# Mutating a minibinder against a Mov34/MPN/PAD-1 family protein

The target was a Mov34/MPN/PAD-1 family protein from Alphaproteobacteria.

Target sequence: MTKLLLPNAVRAGIRTYLATRTDRNEHGGLLLGYRKAGAVEIKEATFPNRWDKASPIRFYRSAMGHRTMALREWIVSGGTIGWVGEWHSHPFGSSSPSSIDRNSWRAISNHTGEQMVFLIFGLEDVFVGAQFPRNGALRSLSLAEQSDDANLYQ

Starting binder sequence: MTVAEAEAAARRALEFPPGSPERKEGMRQVLAGIFAINEDPDINVTEEEMAIVLHILDVIRDAFRQ

Modelled complex:
């Protein structure tokens, strides 16, 4: 069983960033957080930087800026906050993952050897998924609880 | 700071013993320099320099695993 805790502040920060975009491109970044038994707790997201490339149908995340940010957080936290996933947006459509998204997520989780979590922000909805490593399944997670501080998906 | 300067600073930090606080502090300074490169729109980074930066990030990570 996979649980994902998404803090309201992280979701709101992504929504605020997306609301200020004037282009029709996909945007995205990394998700950083904690791995716990059967759960992932997101703590923060990274955002596009000058090294990234974007198009209406795909966001090309550069390792240059995003890895620098992730490494700093890992060091500052004493190794407890790490790379747990990715987020991106679908500016014209639903939050449903494309074949490009699914192939990318499989490659990412295979590379890390870890379960990785993925968010797609559609116009009004969010897809939440967990991709298992070694060509494992992609599991869609459903909103289970809402609180003042966070949403829980499972 | 330039990519060449960041690389030189990483090499100086590696002169300290593995796991030492001096190596770790030097690597924190290198990481801060890489942040400055990433944030400065006037700094152009070639593909070759980007590969160097990505390698330096691996070196920094390894220093904090020690």
């Amino acid at each position: 069983m996979t649980k994902l805790l998404l803090p309201n502040a992280v979701r709101a920060g992504i929504r605020t960033y997306l609301a200020t975009r004037t282009d029709r491109n996909e945007h995205g970044g990394l998700l950083l957080g904690y791995r716990k038994a059967g759960a992932v707790e997101i703590k923060e997201a990274t955002f596009p930087n000058r090294w990234d490339k974007a198009s209406p149908i795909r966001f090309y995340r550069s390792a240059m800026g995003h890895r620098t940010m992730a490494l700093r957080e890992w060091i500052v936290s004493g190794g407890t906050i790490g790379w747990v996933g990715e987020w991106h947006s679908h500016p014209f459509g639903s939050s449903s993952p494309s074949s490009i998204d699914r192939n990318s997520w499989r490659a990412i989780s295979n590379h890390t050897g870890e379960q990785m979590v993925f968010l797609i922000f559609g116009l009004e909805d969010v897809f939440v998924g967990a991709q298992f490593p070694r060509n494992g399944a992609l599991r869609s997670l459903s909103l289970a609880e809402q609180s003042d501080d966070a949403n829980l998906y499972q | 700071m330039t990519v060449a300067e960041a690389e030189a600073a990483a090499r100086r930090a590696l002169e300290f013993p593995p796991g030492s606080p001096e190596r770790k502090e030097g690597m924190r300074q290198v990481l801060a320099g890489i942040f400055a490169i990433n944030e400065d729109p006037d700094i152009n980074v070639t593909e070759e320099e980007m590969a160097i930066v990505l390698h330096i990030l691996d070196v920094i990570r390894d220093a904090f695993r020690q």

Every structure and outcome described here was computed, and none was measured in the lab.

## 1. M50L

The first variant put leucine in place of M50, a residue in the binder's third helix that rested against the target's W51 and M64. The mutation likely made the design a far looser binder than the starting sequence.

No reliable bound arrangement emerged, so leucine's contacts were unknown. Leucine is as hydrophobic as methionine but shorter and forked, and it may have been unable to follow the same path between those target side chains.

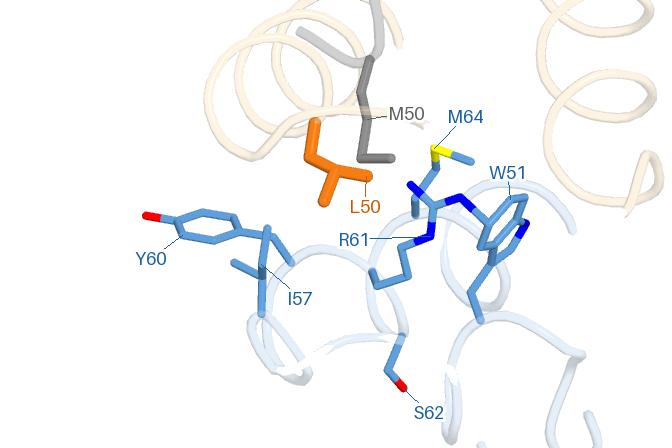
M50L near the target's W51 and M64, with the old side chain in gray, the new one in orange and target residues in blue. Here and below, any dashes link polar atoms that lie close in one sampled model; the text counts only contacts that most of the models share.

## 2. L57I

Further along the third helix, the binder's L57 lay against the target's R67, T68 and L71. Under L57I, predicted binding was much worse.

Isoleucine still reached T68 and L71 but lost R67, while the binder's L54 picked up M64. Isoleucine branches right next to the backbone, and that shift in bulk probably fitted this stretch of target helix poorly.

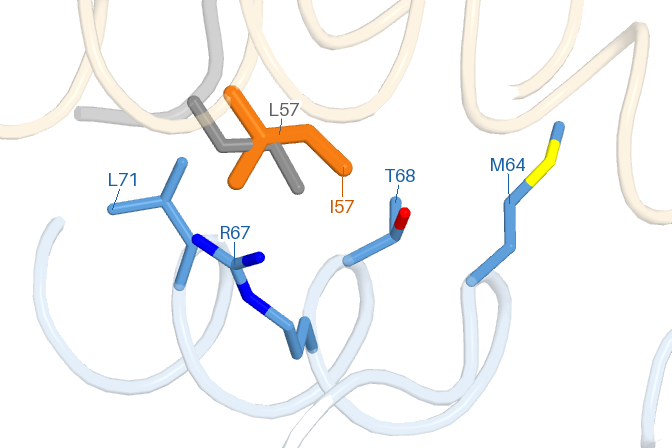
L57I with the target's M64, R67, T68 and L71.

## 3. V45I

V45, in the loop between the binder's second and third helices, touched the target's W51. The computed effect of V45I on binding was essentially nil, and the starting design stayed in place.

The larger side chain leaned on the target's M64 instead of W51. Trading one hydrophobic partner for another apparently came out even.

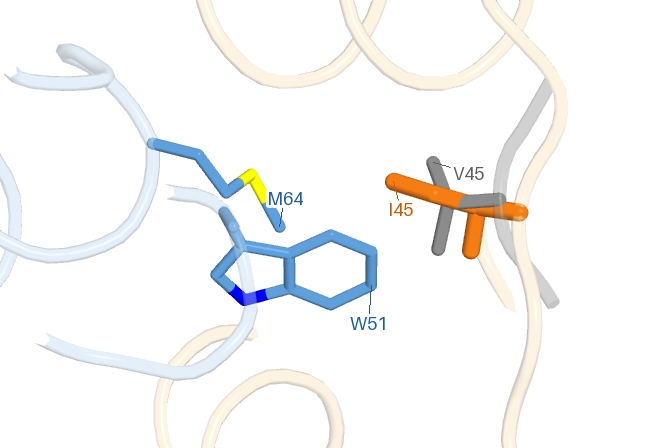
V45I beside the target's W51 and M64.

## 4. I43L

In the same binder loop, I43 made a backbone hydrogen bond to the target's R50. The calculation for I43L gave tighter binding, and this variant became the best design so far.

L43 kept the bond, and the binder's N38 gained a hydrogen bond to the backbone of the target's M64. The benefit may have been indirect, with leucine letting the loop and neighboring helix settle a little differently.

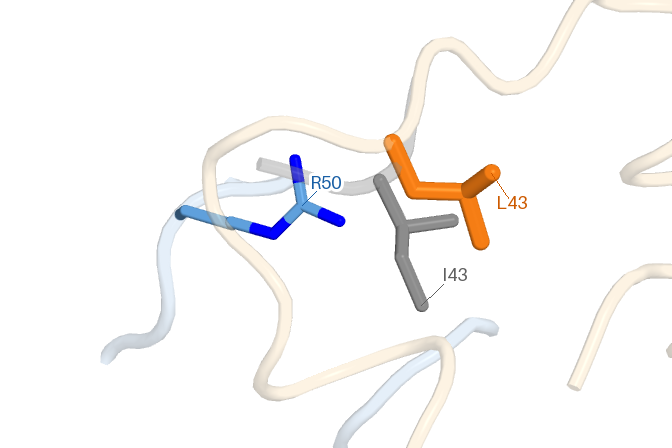
I43L next to the target's R50.

## 5. M50K

This variant changed the binder's M50, which sat against the target's W51 and M64, to lysine. M50K likely made the binder tighter than the best design so far, and it was carried forward along with I43L.

Lysine touched the same residues, although the binder's N38 stopped packing against M64. Like methionine, and unlike leucine, lysine has a long, unbranched chain that can lie along an aromatic ring. That could explain why it fitted, but the contacts did not show why it did better.

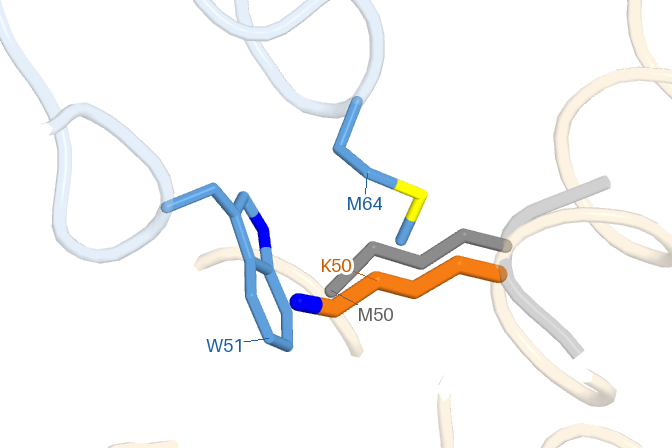
M50K with the target's W51 and M64.

## 6. L31V, L54E, D58E and R65K

Four binder residues changed together. In the second helix, L31 had touched the target's R72. In the third, L54 had covered A63 and M64, D58 had formed a salt bridge with R67, and R65 had rested on W74. Under these mutations, modelled binding was far worse.

The complex could not be placed with confidence. Putting a charge on the hydrophobic patch under L54 was a plausible cause, but the variant did not separate the mutations.

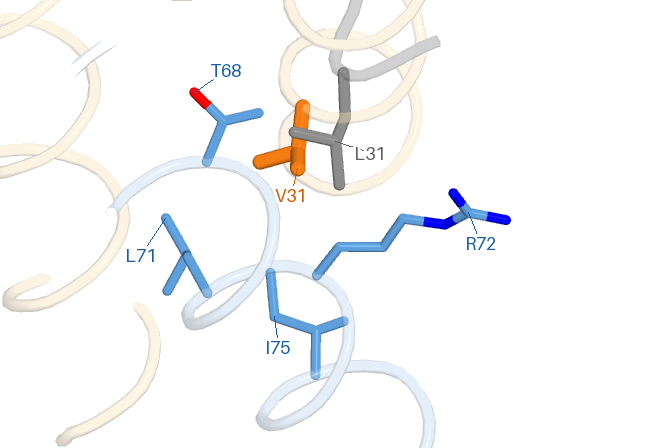
L31V, one of this variant's mutations, with the target's T68, L71, R72 and I75.

## 7. V45L

The binder's loop residue V45, still in contact with the target's W51, was changed to leucine. The predicted effect on binding was negligible, so valine stayed.

Leucine also rested on W51. Together with V45I, this suggested that the position had room for several aliphatic shapes and gained nothing from extra bulk.

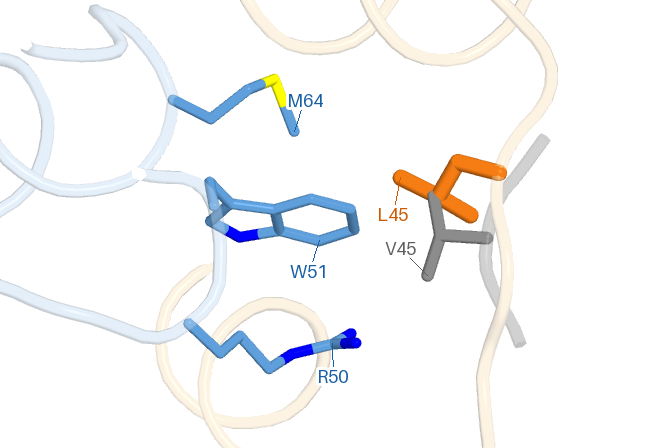
V45L near the target's R50, W51 and M64.

## 8. L54A

Here alanine replaced the binder's L54, which lay over the target's A63 and M64. Computed binding for L54A was weaker.

Alanine gave up that packing and made a backbone hydrogen bond to the target's R67, while the binder's L31 reached L71. Across the interface, the binder's I37 and N38 lost their backbone hydrogen bonds to R50, and N38 lost its bond to W51. Leucine's bulk may therefore have helped hold the whole binder in position.

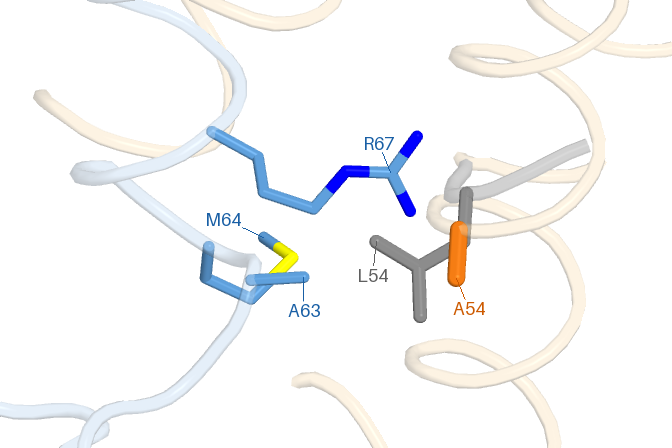
L54A with the target's A63, M64 and R67.

## 9. I34P, V45I, L54A and I60M

Before these mutations, the binder's I34 touched the target's T68, V45 touched W51, L54 touched A63 and M64, and I60 touched L71. The combination likely made a far looser binder than the best design so far.

It yielded no trustworthy model of the complex. L54A had already been costly alone, and a proline inside the second helix would be expected to disrupt its backbone hydrogen bonding. Either could have contributed, and the effect of I60M remained unknown.

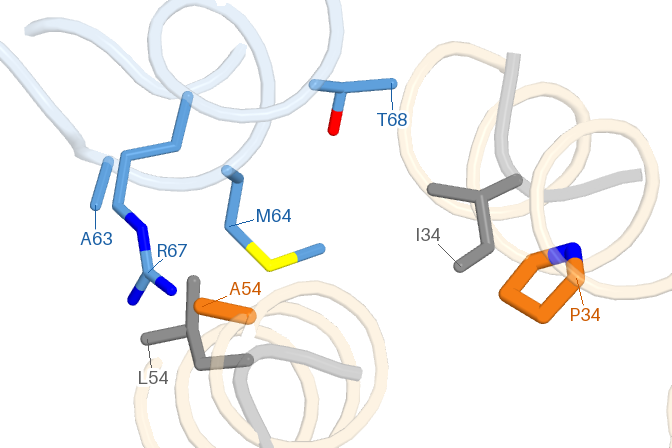
L54A and I34P laid onto the earlier design's pose, with the target's A63, M64, R67 and T68.

## 10. F35H

F35, in the binder's second helix, lay against the target's T68, M69 and R72. Under F35H, predicted binding was about the same, and the mutation was not adopted.

Histidine let go of T68 and M69 but stayed against R72 and formed a hydrogen bond with it. The binder's L31 also gained contact with L71. These additions seemed to offset the lost packing.

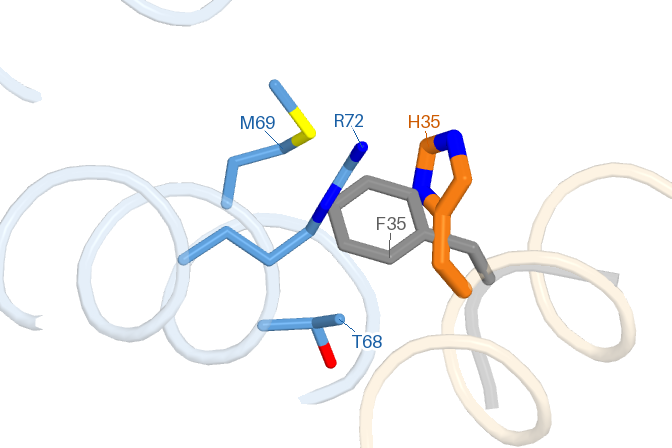
F35H with the target's T68, M69 and R72.

## 11. F35I, I37L, V53I and L57M

This variant swapped four hydrophobic binder residues for other hydrophobic ones. F35 had touched the target's T68, M69 and R72, and I37 had made a backbone hydrogen bond to R50. V53 had rested on M64, and L57 on R67, T68 and L71. The modelled effect on binding was strongly unfavorable.

I53 and M57 kept their partners, but I35 held only R72 and L37 merely grazed R50. The binder's I34 lost T68 and N38 lost its hydrogen bond to W51, though L31 gained L71. The losses clustered on the second helix, hinting that it sat less well, but no single mutation could be blamed.

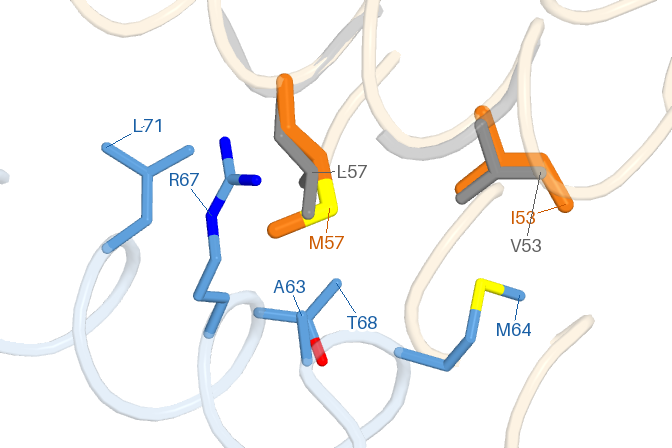
L57M and V53I with the target's A63, M64, R67, T68 and L71.

## 12. K50V

The binder's K50, stretched along the target's W51 and M64, was changed to valine. The calculation gave much weaker binding.

Valine kept M64 but no longer reached W51, and the binder's N38 regained its packing against M64. Methionine and lysine had both suited this position, while leucine and valine had not, so length and flexibility seemed to matter more than hydrophobicity.

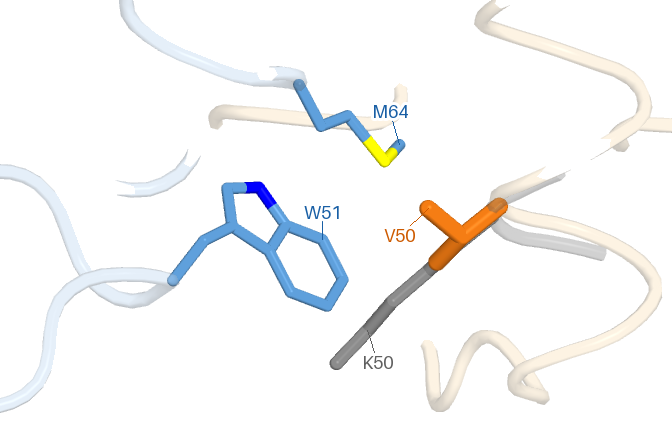
K50V beside the target's W51 and M64.

## 13. F35H, N38E, E39Q and L43D

These mutations fell in the binder's second helix and the following loop. F35 had touched the target's T68, M69 and R72. N38 had hydrogen-bonded to W51, T68 and the backbone of M64, and both it and L43 had made backbone hydrogen bonds to R50. E39 had no lasting target contact. Together, the mutations likely made a tighter binder, and all four were kept in the new best design so far.

E38 packed against W51, M64 and T68, and hydrogen-bonded to T68 and the backbone of G65. H35 again bonded to R72, D43 preserved the backbone bond to R50, and Q39 made no steady contact. The binder's L31 gained L71, while I34 lost T68.

G65 sits just ahead of a target helix, where exposed backbone NH groups often welcome a carboxylate, and the new acidic residues may also have complemented the nearby arginines. F35H alone had been neutral, but the gain could not be assigned to any one mutation.

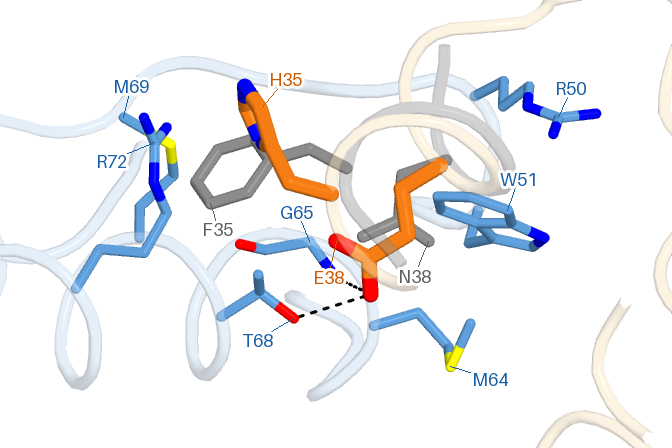
N38E and F35H with the target's R50, W51, M64, G65, T68, M69 and R72.

## 14. L57R

Arginine replaced the binder's L57, which was nestled against the target's R67, T68 and L71. Under L57R, predicted binding was far worse.

No dependable docked structure was obtained. Arginine would have brought a long, positive side chain onto a hydrophobic surface right beside R67. Since isoleucine had also fared badly, this spot appeared selective for shape as well as chemistry.

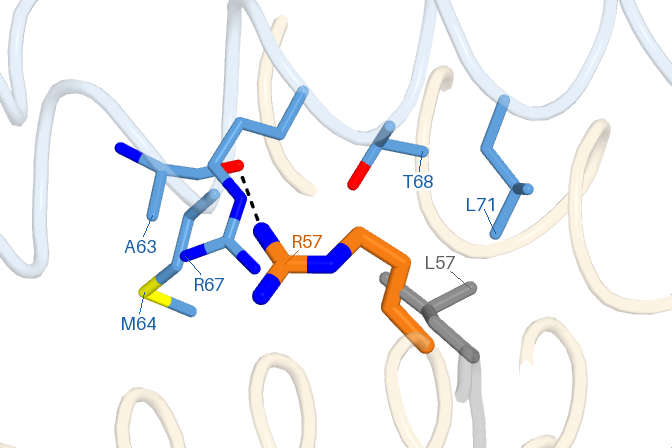
L57R with the target's A63, M64, R67, T68 and L71.

## 15. E38Q

The binder's E38 lay against the target's W51, M64 and T68, with hydrogen bonds to T68 and the backbone of G65. Changing it to glutamine had a strongly unfavorable effect on computed binding.

Glutamine kept the packing and the bond to T68 but lost the bond to G65. The two side chains are nearly the same size, so the result pointed to the carboxylate and its hold on the target backbone. Asparagine had served in earlier designs, perhaps because it formed a different hydrogen-bond network.

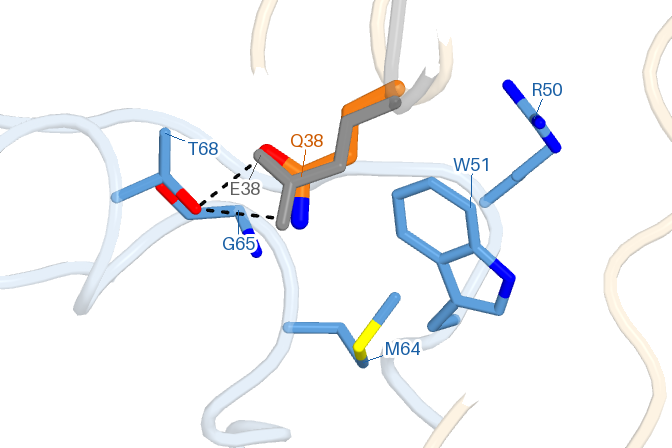
E38Q with the target's R50, W51, M64, G65 and T68.

## 16. D58E

D58, in the binder's third helix, formed a salt bridge with the target's R67. Computed binding for D58E was essentially unaltered, so aspartate stayed.

Glutamate made the same salt bridge. Arginine's flexibility probably let it meet an acid of either length.

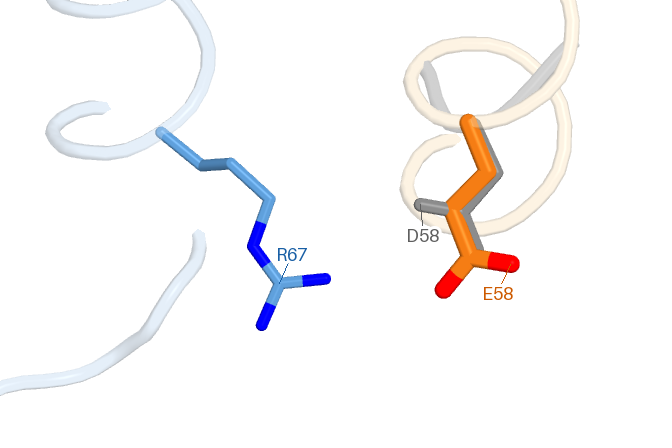
D58E opposite the target's R67.

## 17. E38Q, L54R, D58N and F64Y

In this variant's parent, the binder's E38 packed against the target's W51, M64 and T68 and bonded to G65 and T68. L54 covered A63, M64 and R67, D58 paired with R67, and F64 rested on W74 and I75. The four mutations likely made a far looser binder than the best design so far.

The bound arrangement was too uncertain to interpret. E38Q alone had caused a large predicted loss, and adding a positive charge near R67 while removing its acidic partner may have compounded it. Nothing could be concluded about F64Y.

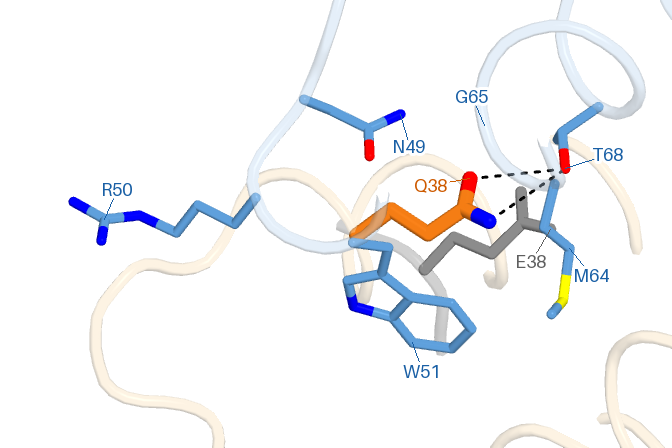
E38Q, one of this variant's mutations, with the target's N49, R50, W51, M64, G65 and T68.

## The best design and what this target wants

The best design overall was variant 13, which differed from the start by F35H, N38E, E39Q, I43D and M50K. It was predicted to bind far better than the starting design, with a confidently modelled interface.

Final binder sequence: MTVAEAEAAARRALEFPPGSPERKEGMRQVLAGIHAIEQDPDDNVTEEEKAIVLHILDVIRDAFRQ

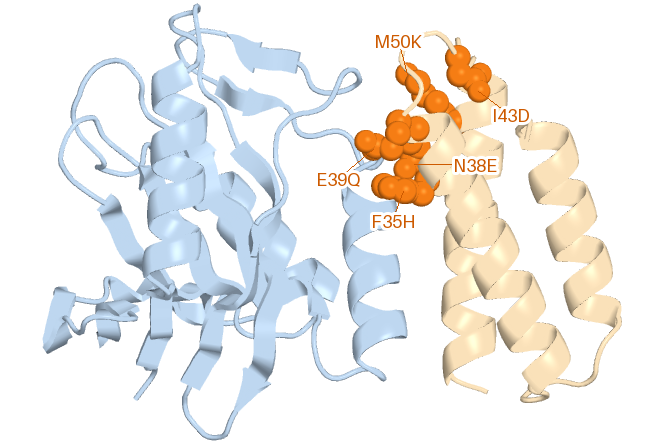
The final complex, with the target in pale blue, the binder in pale orange and the side chains that differ from the start as orange spheres.

Around the target's W51 and M64, the predictions favored a long, unbranched side chain at binder position 50, with lysine ahead of methionine. At position 38 they strongly favored glutamate, which reached the backbone of G65, over glutamine. Binder residues 37, 40 and 43 held the target's R50 through backbone hydrogen bonds.

Along the target's helix, the predictions favored leucine at binder positions 54 and 57, covering the surface from A63 to L71. Either acid worked at 58, opposite R67. Phenylalanine or histidine served at 35, beside R72, and valine, isoleucine or leucine at 45. The binder's L31, V53, I60, R61, F64 and R65 completed the interface but were never mutated alone, so their preferences remained open.

The changes to avoid, according to these predictions, were shorter, branched residues at 50, glutamine at 38, alanine at 54, and isoleucine or arginine at 57. Charged residues at 54 and proline at 34 were also suspect, though they appeared only alongside other mutations.